# Shaping an antibody against a Kribbella MarR regulator

The target, a MarR-family transcriptional regulator from Kribbella: MFGNLTFALAMVGGSARARVDEVLSEYGIGIRGLGVLAHIAAEPDLSYSALARRSNVTVQTMTASIKTLQNGGFIAPRDPTRAGRAARLLLTPHGARTLAAVDEAVAGMSDTWLSLEAEERGTLAALLGKILRATVERAS

The starting antibody Fv: VH: EVQLVESGGGLVKPGGSLKLSCAASGFKFSSYMMSWVRQTPEKRLEWVATIFRDGGYTSYPDSVKGRFTISRDNAKNTLYLQMSSLRSEDTAMYYCARGRGSRAYWGQGTLVTVSS VL: DIEMTQSHKFMSTSVGDRVSITCKASQDVDGLLAWYQQKPGQSPKLLLYSVSTRHTGVPDRFTGSGSGTDFTFTISSVNAEDLAVYYCQQSDAGIYTFGGGTKVEIK

Predicted starting complex, target first:
Amino acid sequence: MFGNLTFALAMVGGSARARVDEVLSEYGIGIRGLGVLAHIAAEPDLSYSALARRSNVTVQTMTASIKTLQNGGFIAPRDPTRAGRAARLLLTPHGARTLAAVDEAVAGMSDTWLSLEAEERGTLAALLGKILRATVERAS
Amino acid sequence: EVQLVESGGGLVKPGGSLKLSCAASGFKFSSYMMSWVRQTPEKRLEWVATIFRDGGYTSYPDSVKGRFTISRDNAKNTLYLQMSSLRSEDTAMYYCARGRGSRAYWGQGTLVTVSS
Amino acid sequence: DIEMTQSHKFMSTSVGDRVSITCKASQDVDGLLAWYQQKPGQSPKLLLYSVSTRHTGVPDRFTGSGSGTDFTFTISSVNAEDLAVYYCQQSDAGIYTFGGGTKVEIK
């Protein structure tokens, strides 16, 4: 069982997800909302359509999510005179502080990784990155 | 250990003002977002205000926006709610609560009655 | 605002029975769904967050399930001390709305 990467990843991933959910519940941001903030932080000026594709949801669902995040003060249009789906989006100072606080809290709760040396953590992160990139390519 | 104690409630006339306080102890107050939540006589729970841990961000539902102001003094471990233009529908038990998403710790509440 | 609907105001039950309470959101809440218990004369107490995660010290007879807009809170075997009002709450993007509450009573 533990020699099988799929089972091992499922067990470790379940533990990691539980810790992420605890942090997210404290900051009032869900996993889809966190992903939206992260995408906007990484790639300014993303369209609603691009955000929907990155989040694997319809544009209608993403529009609702963006409205909710705007009402919550996490994101805002780059140009306040432009509205709707043509608007380019930025993190507000509150959105940026929340994303940073979540990243810090998750890093501080990395008991799962404590058994690994720094080099091993770096290798694991690179391997997980290869898997994630392949997953994104398959979904596009 | 975590204690939140609300005070400042009372009877006020419609259109009046009132300032609530919440004294916090047993935790590092400056590390947590704080909220006010009220419970109406009909037992409905309604969020009233949230403030970020450094005071740099506040949010309100439309029902109180422009009439209520949440603030905090991290040196005194105290949360405040300034209420103005009070209406009969603002009659409620007002609770101070720690956190933003889930609210694990609540005070005992302070009663605000808005009546002629 | 996201509306939260608990369709039953009262649920009659007997000690030892299973009770399930439903809650519907007017839109997807990104998993930010909590359940609170309020006993007479007390402040609300958090039972569950993130749909199904029990808060520290909450007995395992309290469970939550659901996704999207439809959520269920279950007491697997009701104790006398579980007679209370139960509220669901969403907190997506820090904008909070509560359900109207469901009172659990003994027949």

The site spans the target's D21–Y27 helical stretch, the G28–G30 loop and the helix bearing R32, with neighboring patches around T68–F74 and H94–E104. Numbering is sequential along each chain, and antibody residues are labeled heavy-chain or light-chain. The structures and binding effects are a model's presumably sensible guesses, and none has been measured. The starting Fv is the first baseline.

## CDR-L1 and the target loop

What does light-chain D30Q do? It is predicted to impair binding severely. The aspartate rests against target G30 and R32 and hydrogen-bonds to the backbone of R32 and G33. With glutamine, no reliable complex emerges. A short, negative side chain probably suits the exposed amides at this helix's start.

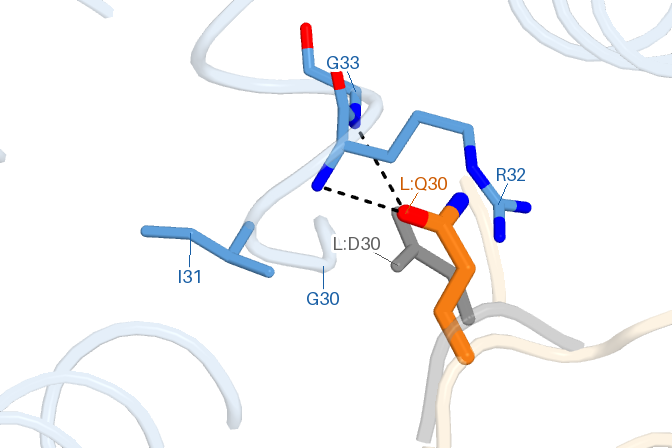
Light-chain D30Q near target G30–G33, with the old side chain gray, the new one orange and target residues blue. The close-ups each come from a single predicted structure, whose polar contacts are dashed; the text follows the consensus of the predictions, so the two can differ.

How does light-chain L32F fare? This mutation is also predicted to impair binding greatly. Leucine lies along target G28, I29 and G30, whereas the phenylalanine design cannot be placed with confidence. The rigid ring may be too bulky so near the loop's backbone.

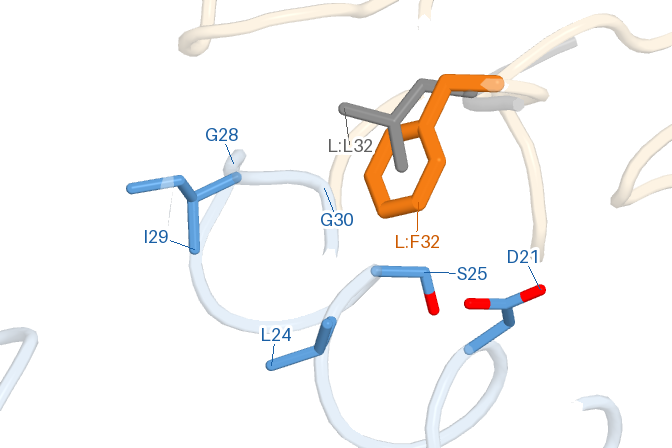
Light-chain L32F beside target S25 and G28–G30.

## The CDR-H2 patch

What follows from heavy-chain R53H/Y57T with light-chain I95L? Predicted binding stays about the same, so the baseline stands. The heavy-chain mutations give up hydrogen bonds to target Y27 and G72, while the light-chain leucine preserves contact with target N71 and G72. New contacts, including a salt bridge from heavy-chain D54 to target R97, may offset the losses.

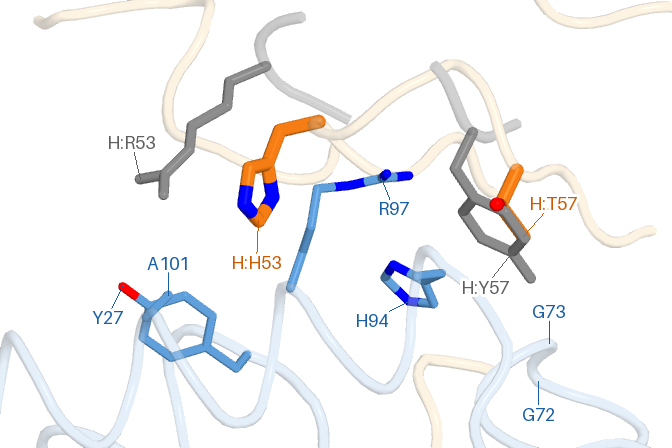
Heavy-chain R53H/Y57T with target Y27, G72, H94 and R97.

And heavy-chain Y57H alone? It is predicted to improve binding and joins the baseline. Like tyrosine, histidine hydrogen-bonds to the target's G72 backbone and touches G73 and H94. Elsewhere, heavy-chain S102 gains a bond to target E22, and heavy-chain G101 loses one to target S25. The smaller ring may fit more comfortably, but the contacts offer no clear explanation.

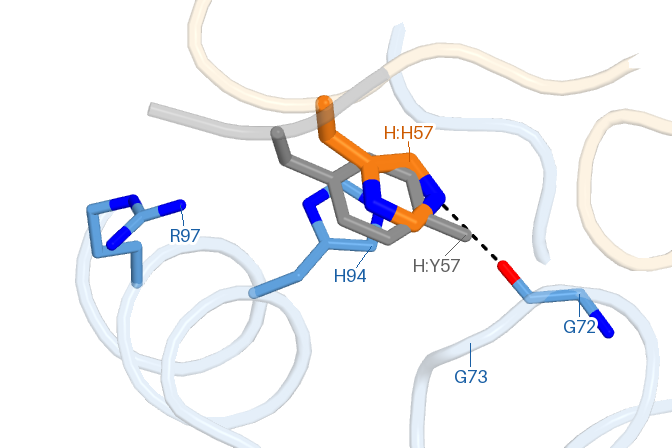
Heavy-chain Y57H among target G72, G73, H94 and R97.

Does heavy-chain R53T make a difference? Binding is predicted to change little, and the mutation is not kept. In this baseline, arginine only grazes target Y27, so threonine's lack of a lasting contact presumably costs little.

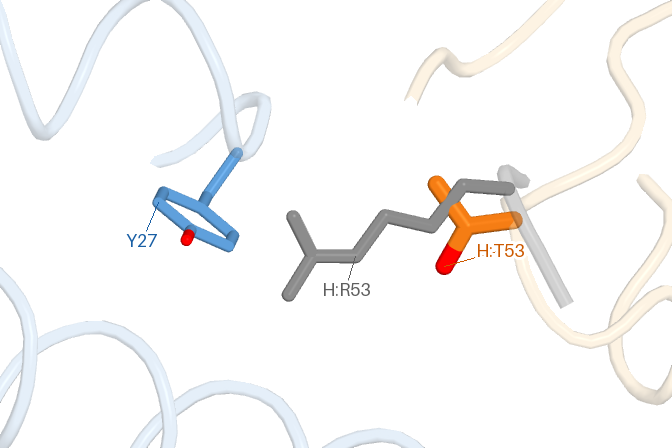
Heavy-chain R53T near target Y27.

## CDR-H3 and the light-chain contacts

What happens with heavy-chain G101S plus light-chain Y49S/A93P? The combination is predicted to impair binding sharply, leaving no dependable complex. In the baseline, the glycine skims target S25 and the framework tyrosine leans on target E22. The CDR-L3 alanine nestles against target T68, L69 and F74, sharing a backbone hydrogen bond with G28. Proline restricts the backbone and lacks an amide hydrogen, making it a plausible but unproven cause.

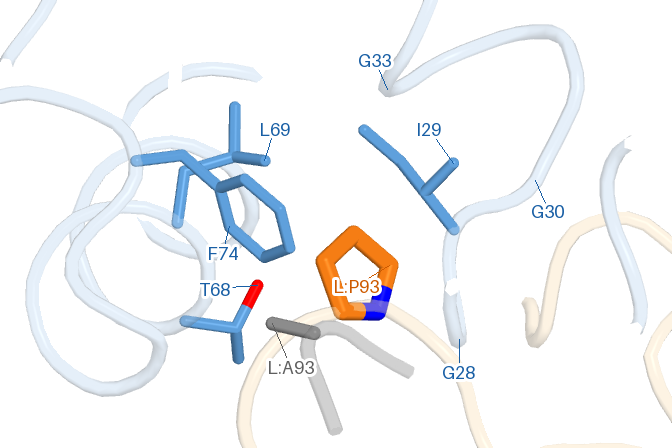
Light-chain A93P with target G28, T68, L69 and F74.

What is the effect of light-chain D28E? It is predicted to impair binding. Aspartate's salt bridge to target R32 gives way to a backbone hydrogen bond and contact with target T61, and light-chain Q27 loses its bond to target T68. Since the charge is unchanged, its placement seems to matter.

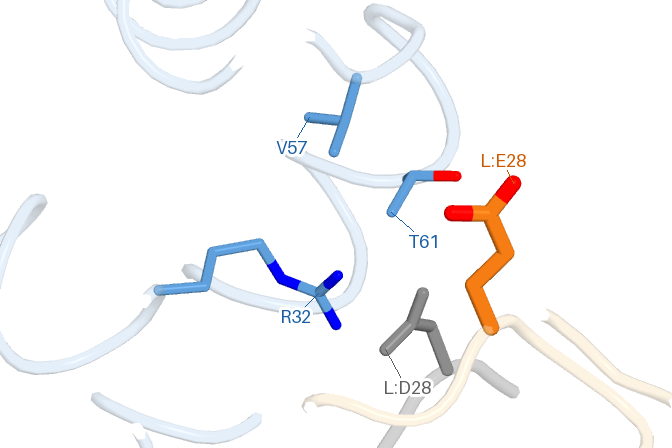
Light-chain D28E near target R32, V57 and T61.

How about heavy-chain R103Y in CDR-H3? The swap is predicted to impair binding heavily. Arginine lies against target E26 and bonds to it through its own backbone, while tyrosine holds no stable contact. Heavy-chain S102 also loses its bond to target E22. This acidic stretch plausibly prefers a positive neighbor.

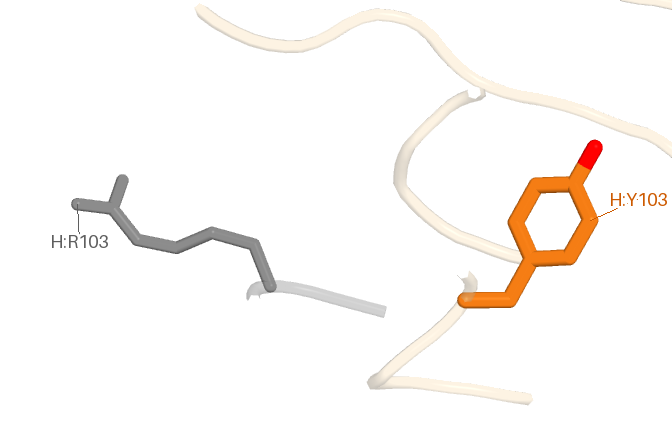
Heavy-chain R103Y, with the old binder laid onto the new pose and no target residue close enough to draw.

Where does heavy-chain R100L with light-chain Q27N lead? The pair is predicted to improve binding and is carried forward. Arginine's faint contacts with target S25, E26 and G28 disappear, as does glutamine's bond to target T68, and neither replacement engages steadily. However, heavy-chain F52 now meets target R97, and heavy-chain S102 trades its bond to the target's E22 side chain for bonds to the E22 backbone and S25. The benefit may be indirect and cannot be assigned to either mutation.

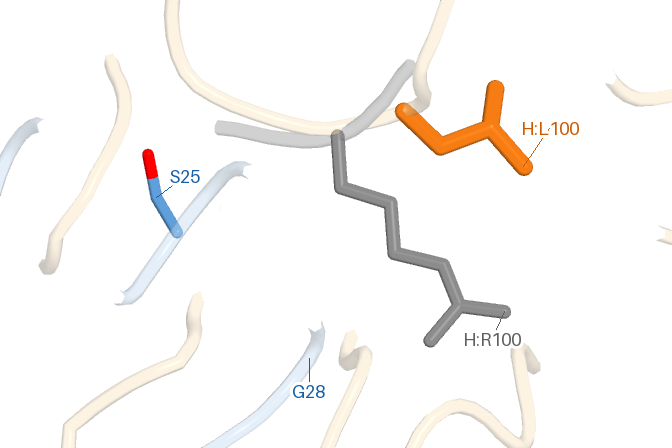
Heavy-chain R100L near target S25 and G28.

## Around target R32 and E26

What comes of heavy-chain Y32K/G56D with light-chain D28I? Together they are predicted to impair binding. Lysine and aspartate turn marginal contacts into salt bridges with target E26 and R97, respectively. Isoleucine touches target T61 but forfeits the bridge to R32. That loss may outweigh the gains, consistent with light-chain D28E, though the effects are not separated here.

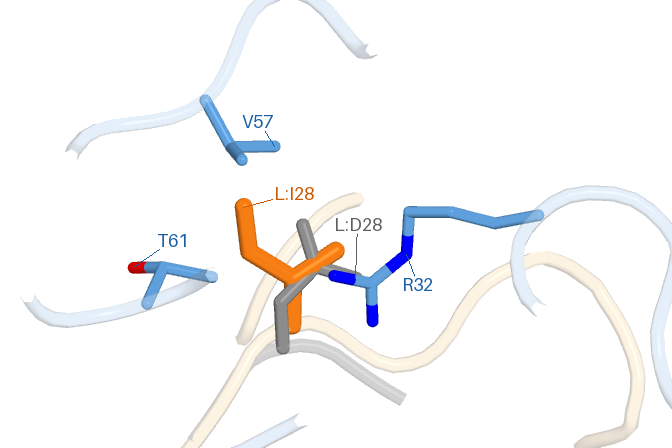
Light-chain D28I near target R32, V57 and T61, with the old binder laid onto the new pose.

What about heavy-chain L100W with light-chain D28F/D30A? This design is predicted to impair binding drastically, and its placement is uncertain. The leucine has no regular partner to lose, but both aspartates engage target R32. Removing those charges is the likeliest cause, although tryptophan's bulk could contribute.

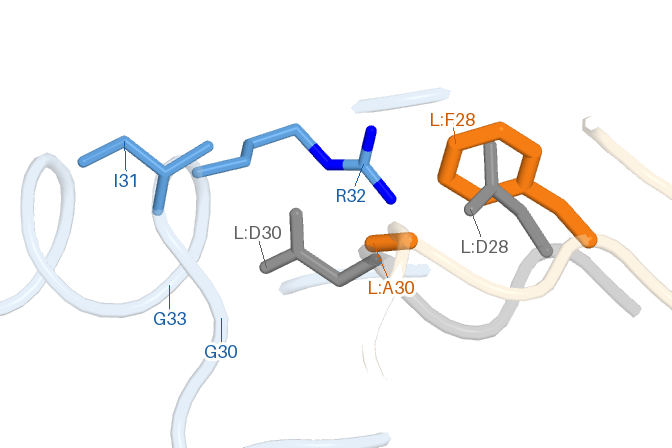
Light-chain D28F/D30A near target G30–G33, with the variant laid onto the earlier design's pose.

## CDR-H3 and CDR-L3 along target D21–G28

How does heavy-chain G101H turn out? It is predicted to impair binding markedly. Glycine just brushes target S25 and E26, whereas histidine presses against S25. Meanwhile, heavy-chain S102 loses its bond to the target's E22 backbone, and heavy-chain F52 leaves target Y27 and R97. Making room for a side chain may disturb the wider fit.

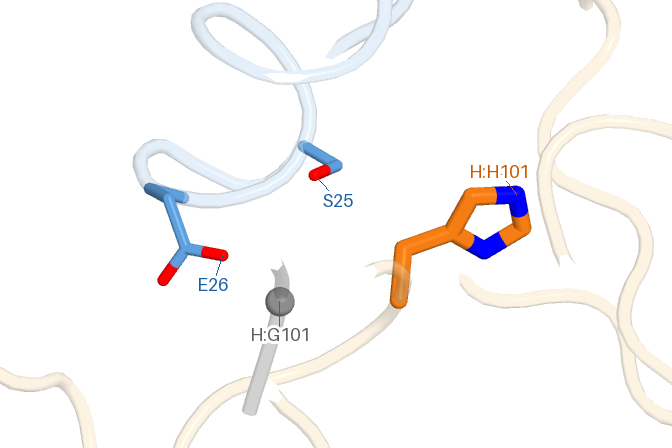
Heavy-chain G101H beside target S25 and E26.

What does light-chain S91R bring? Arginine here is predicted to impair binding. It exchanges serine's glancing contact with target G28 for equally faint ones with D21 and S25. Light-chain D30 loses its hold on target G30 and G33, suggesting that the long side chain nudges CDR-L1 out of place.

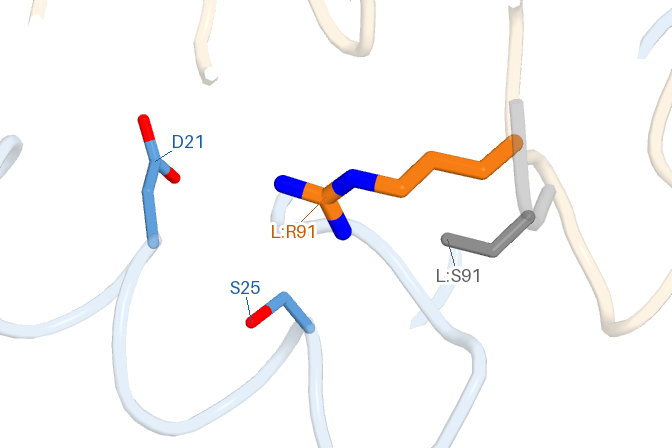
Light-chain S91R near target D21 and S25.

And heavy-chain Y32F with light-chain T53S/D92N? These are predicted to improve binding, and all three enter the baseline. Phenylalanine grazes target E26 as tyrosine does, and neither threonine nor serine in CDR-L2 holds a target contact. Aspartate rests on target T68, while asparagine only skims T68 and G28. Heavy-chain R103 also loses contacts with target E22 and E26, so the contacts leave the gain unexplained.

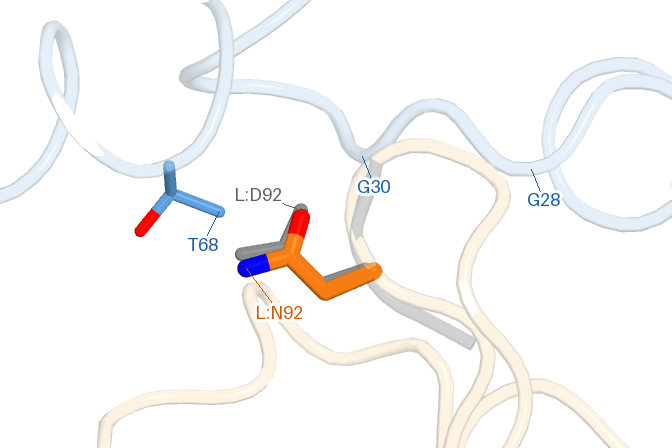
Light-chain D92N with target G28, G30 and T68.

What results from heavy-chain G101R? It is predicted to impair binding. Unlike the lightly touching glycine, arginine hydrogen-bonds to target S25 and the D21 backbone. But the antibody shifts, separating heavy-chain M33, F52 and R53 from target Y27, R97 and E104, respectively. The local gains apparently cost more elsewhere.

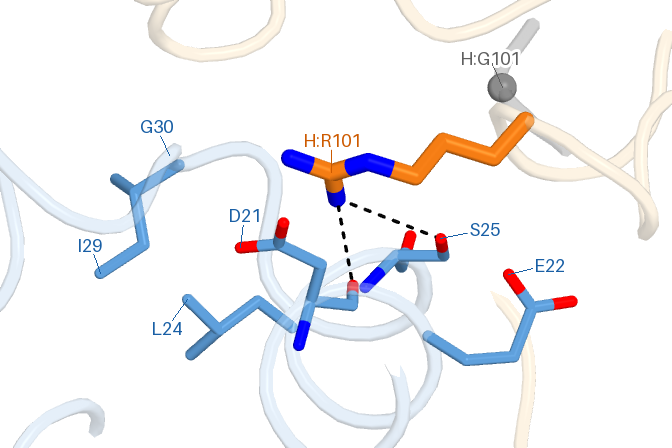
Heavy-chain G101R near target D21, E22 and S25, with the old binder laid onto the new pose.

How does heavy-chain G101S with light-chain G94P compare? The pair is predicted to impair binding severely. Serine, like glycine, scarcely reaches target S25. Proline replaces a backbone bond to target G28 with one to G72 and lies against G72 and F74. Either mutation could be responsible, since both remove a small, flexible residue.

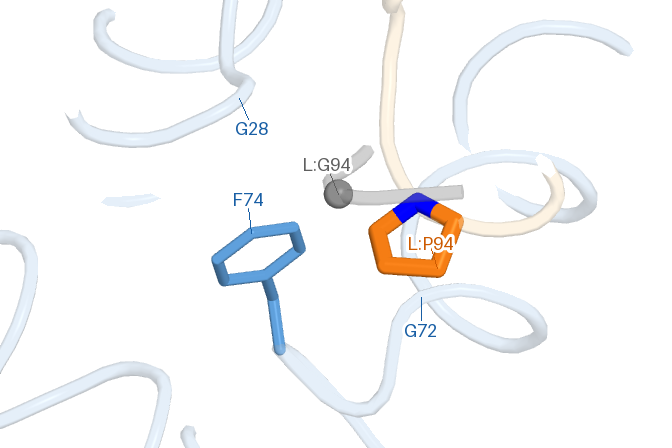
Light-chain G94P among target G28, G72 and F74.

## The whole interface

The best design carries heavy-chain Y32F/Y57H/R100L and light-chain Q27N/T53S/D92N, which together are predicted to improve binding greatly over the start.

Its sequence: VH: EVQLVESGGGLVKPGGSLKLSCAASGFKFSSFMMSWVRQTPEKRLEWVATIFRDGGHTSYPDSVKGRFTISRDNAKNTLYLQMSSLRSEDTAMYYCARGLGSRAYWGQGTLVTVSS VL: DIEMTQSHKFMSTSVGDRVSITCKASNDVDGLLAWYQQKPGQSPKLLLYSVSSRHTGVPDRFTGSGSGTDFTFTISSVNAEDLAVYYCQQSNAGIYTFGGGTKVEIK

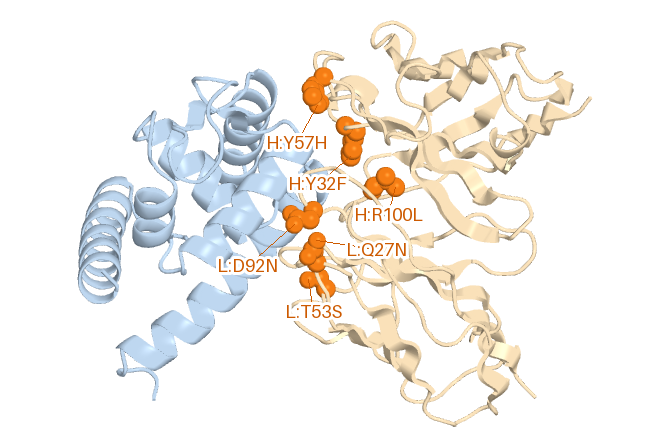
The final complex, with the target pale blue, the binder pale orange and side chains that differ from the start as orange spheres.

The predictions favor short acidic side chains at light-chain 28 and 30, facing target R32 and the nearby backbone. Along the target's G28–G30 loop, they favor leucine over phenylalanine at light-chain 32 and the small light-chain residues S91, A93 and G94, the last two making backbone bonds to target G28.

Against the target's E22–E26 stretch, the preferred heavy-chain arrangement is glycine at 101, a hydrogen-bonding serine at 102 and a positive arginine at 103. Heavy-chain F52 and H57 supply rings against target H94, while heavy-chain 53 appears tolerant of substitution.

The predictions disfavor lengthening or neutralizing the CDR-L1 aspartates, adding bulk beside target S25–G30 and, less certainly, putting proline at light-chain 93 or 94. A new salt bridge or hydrogen bond seems a poor trade when it disturbs these contacts.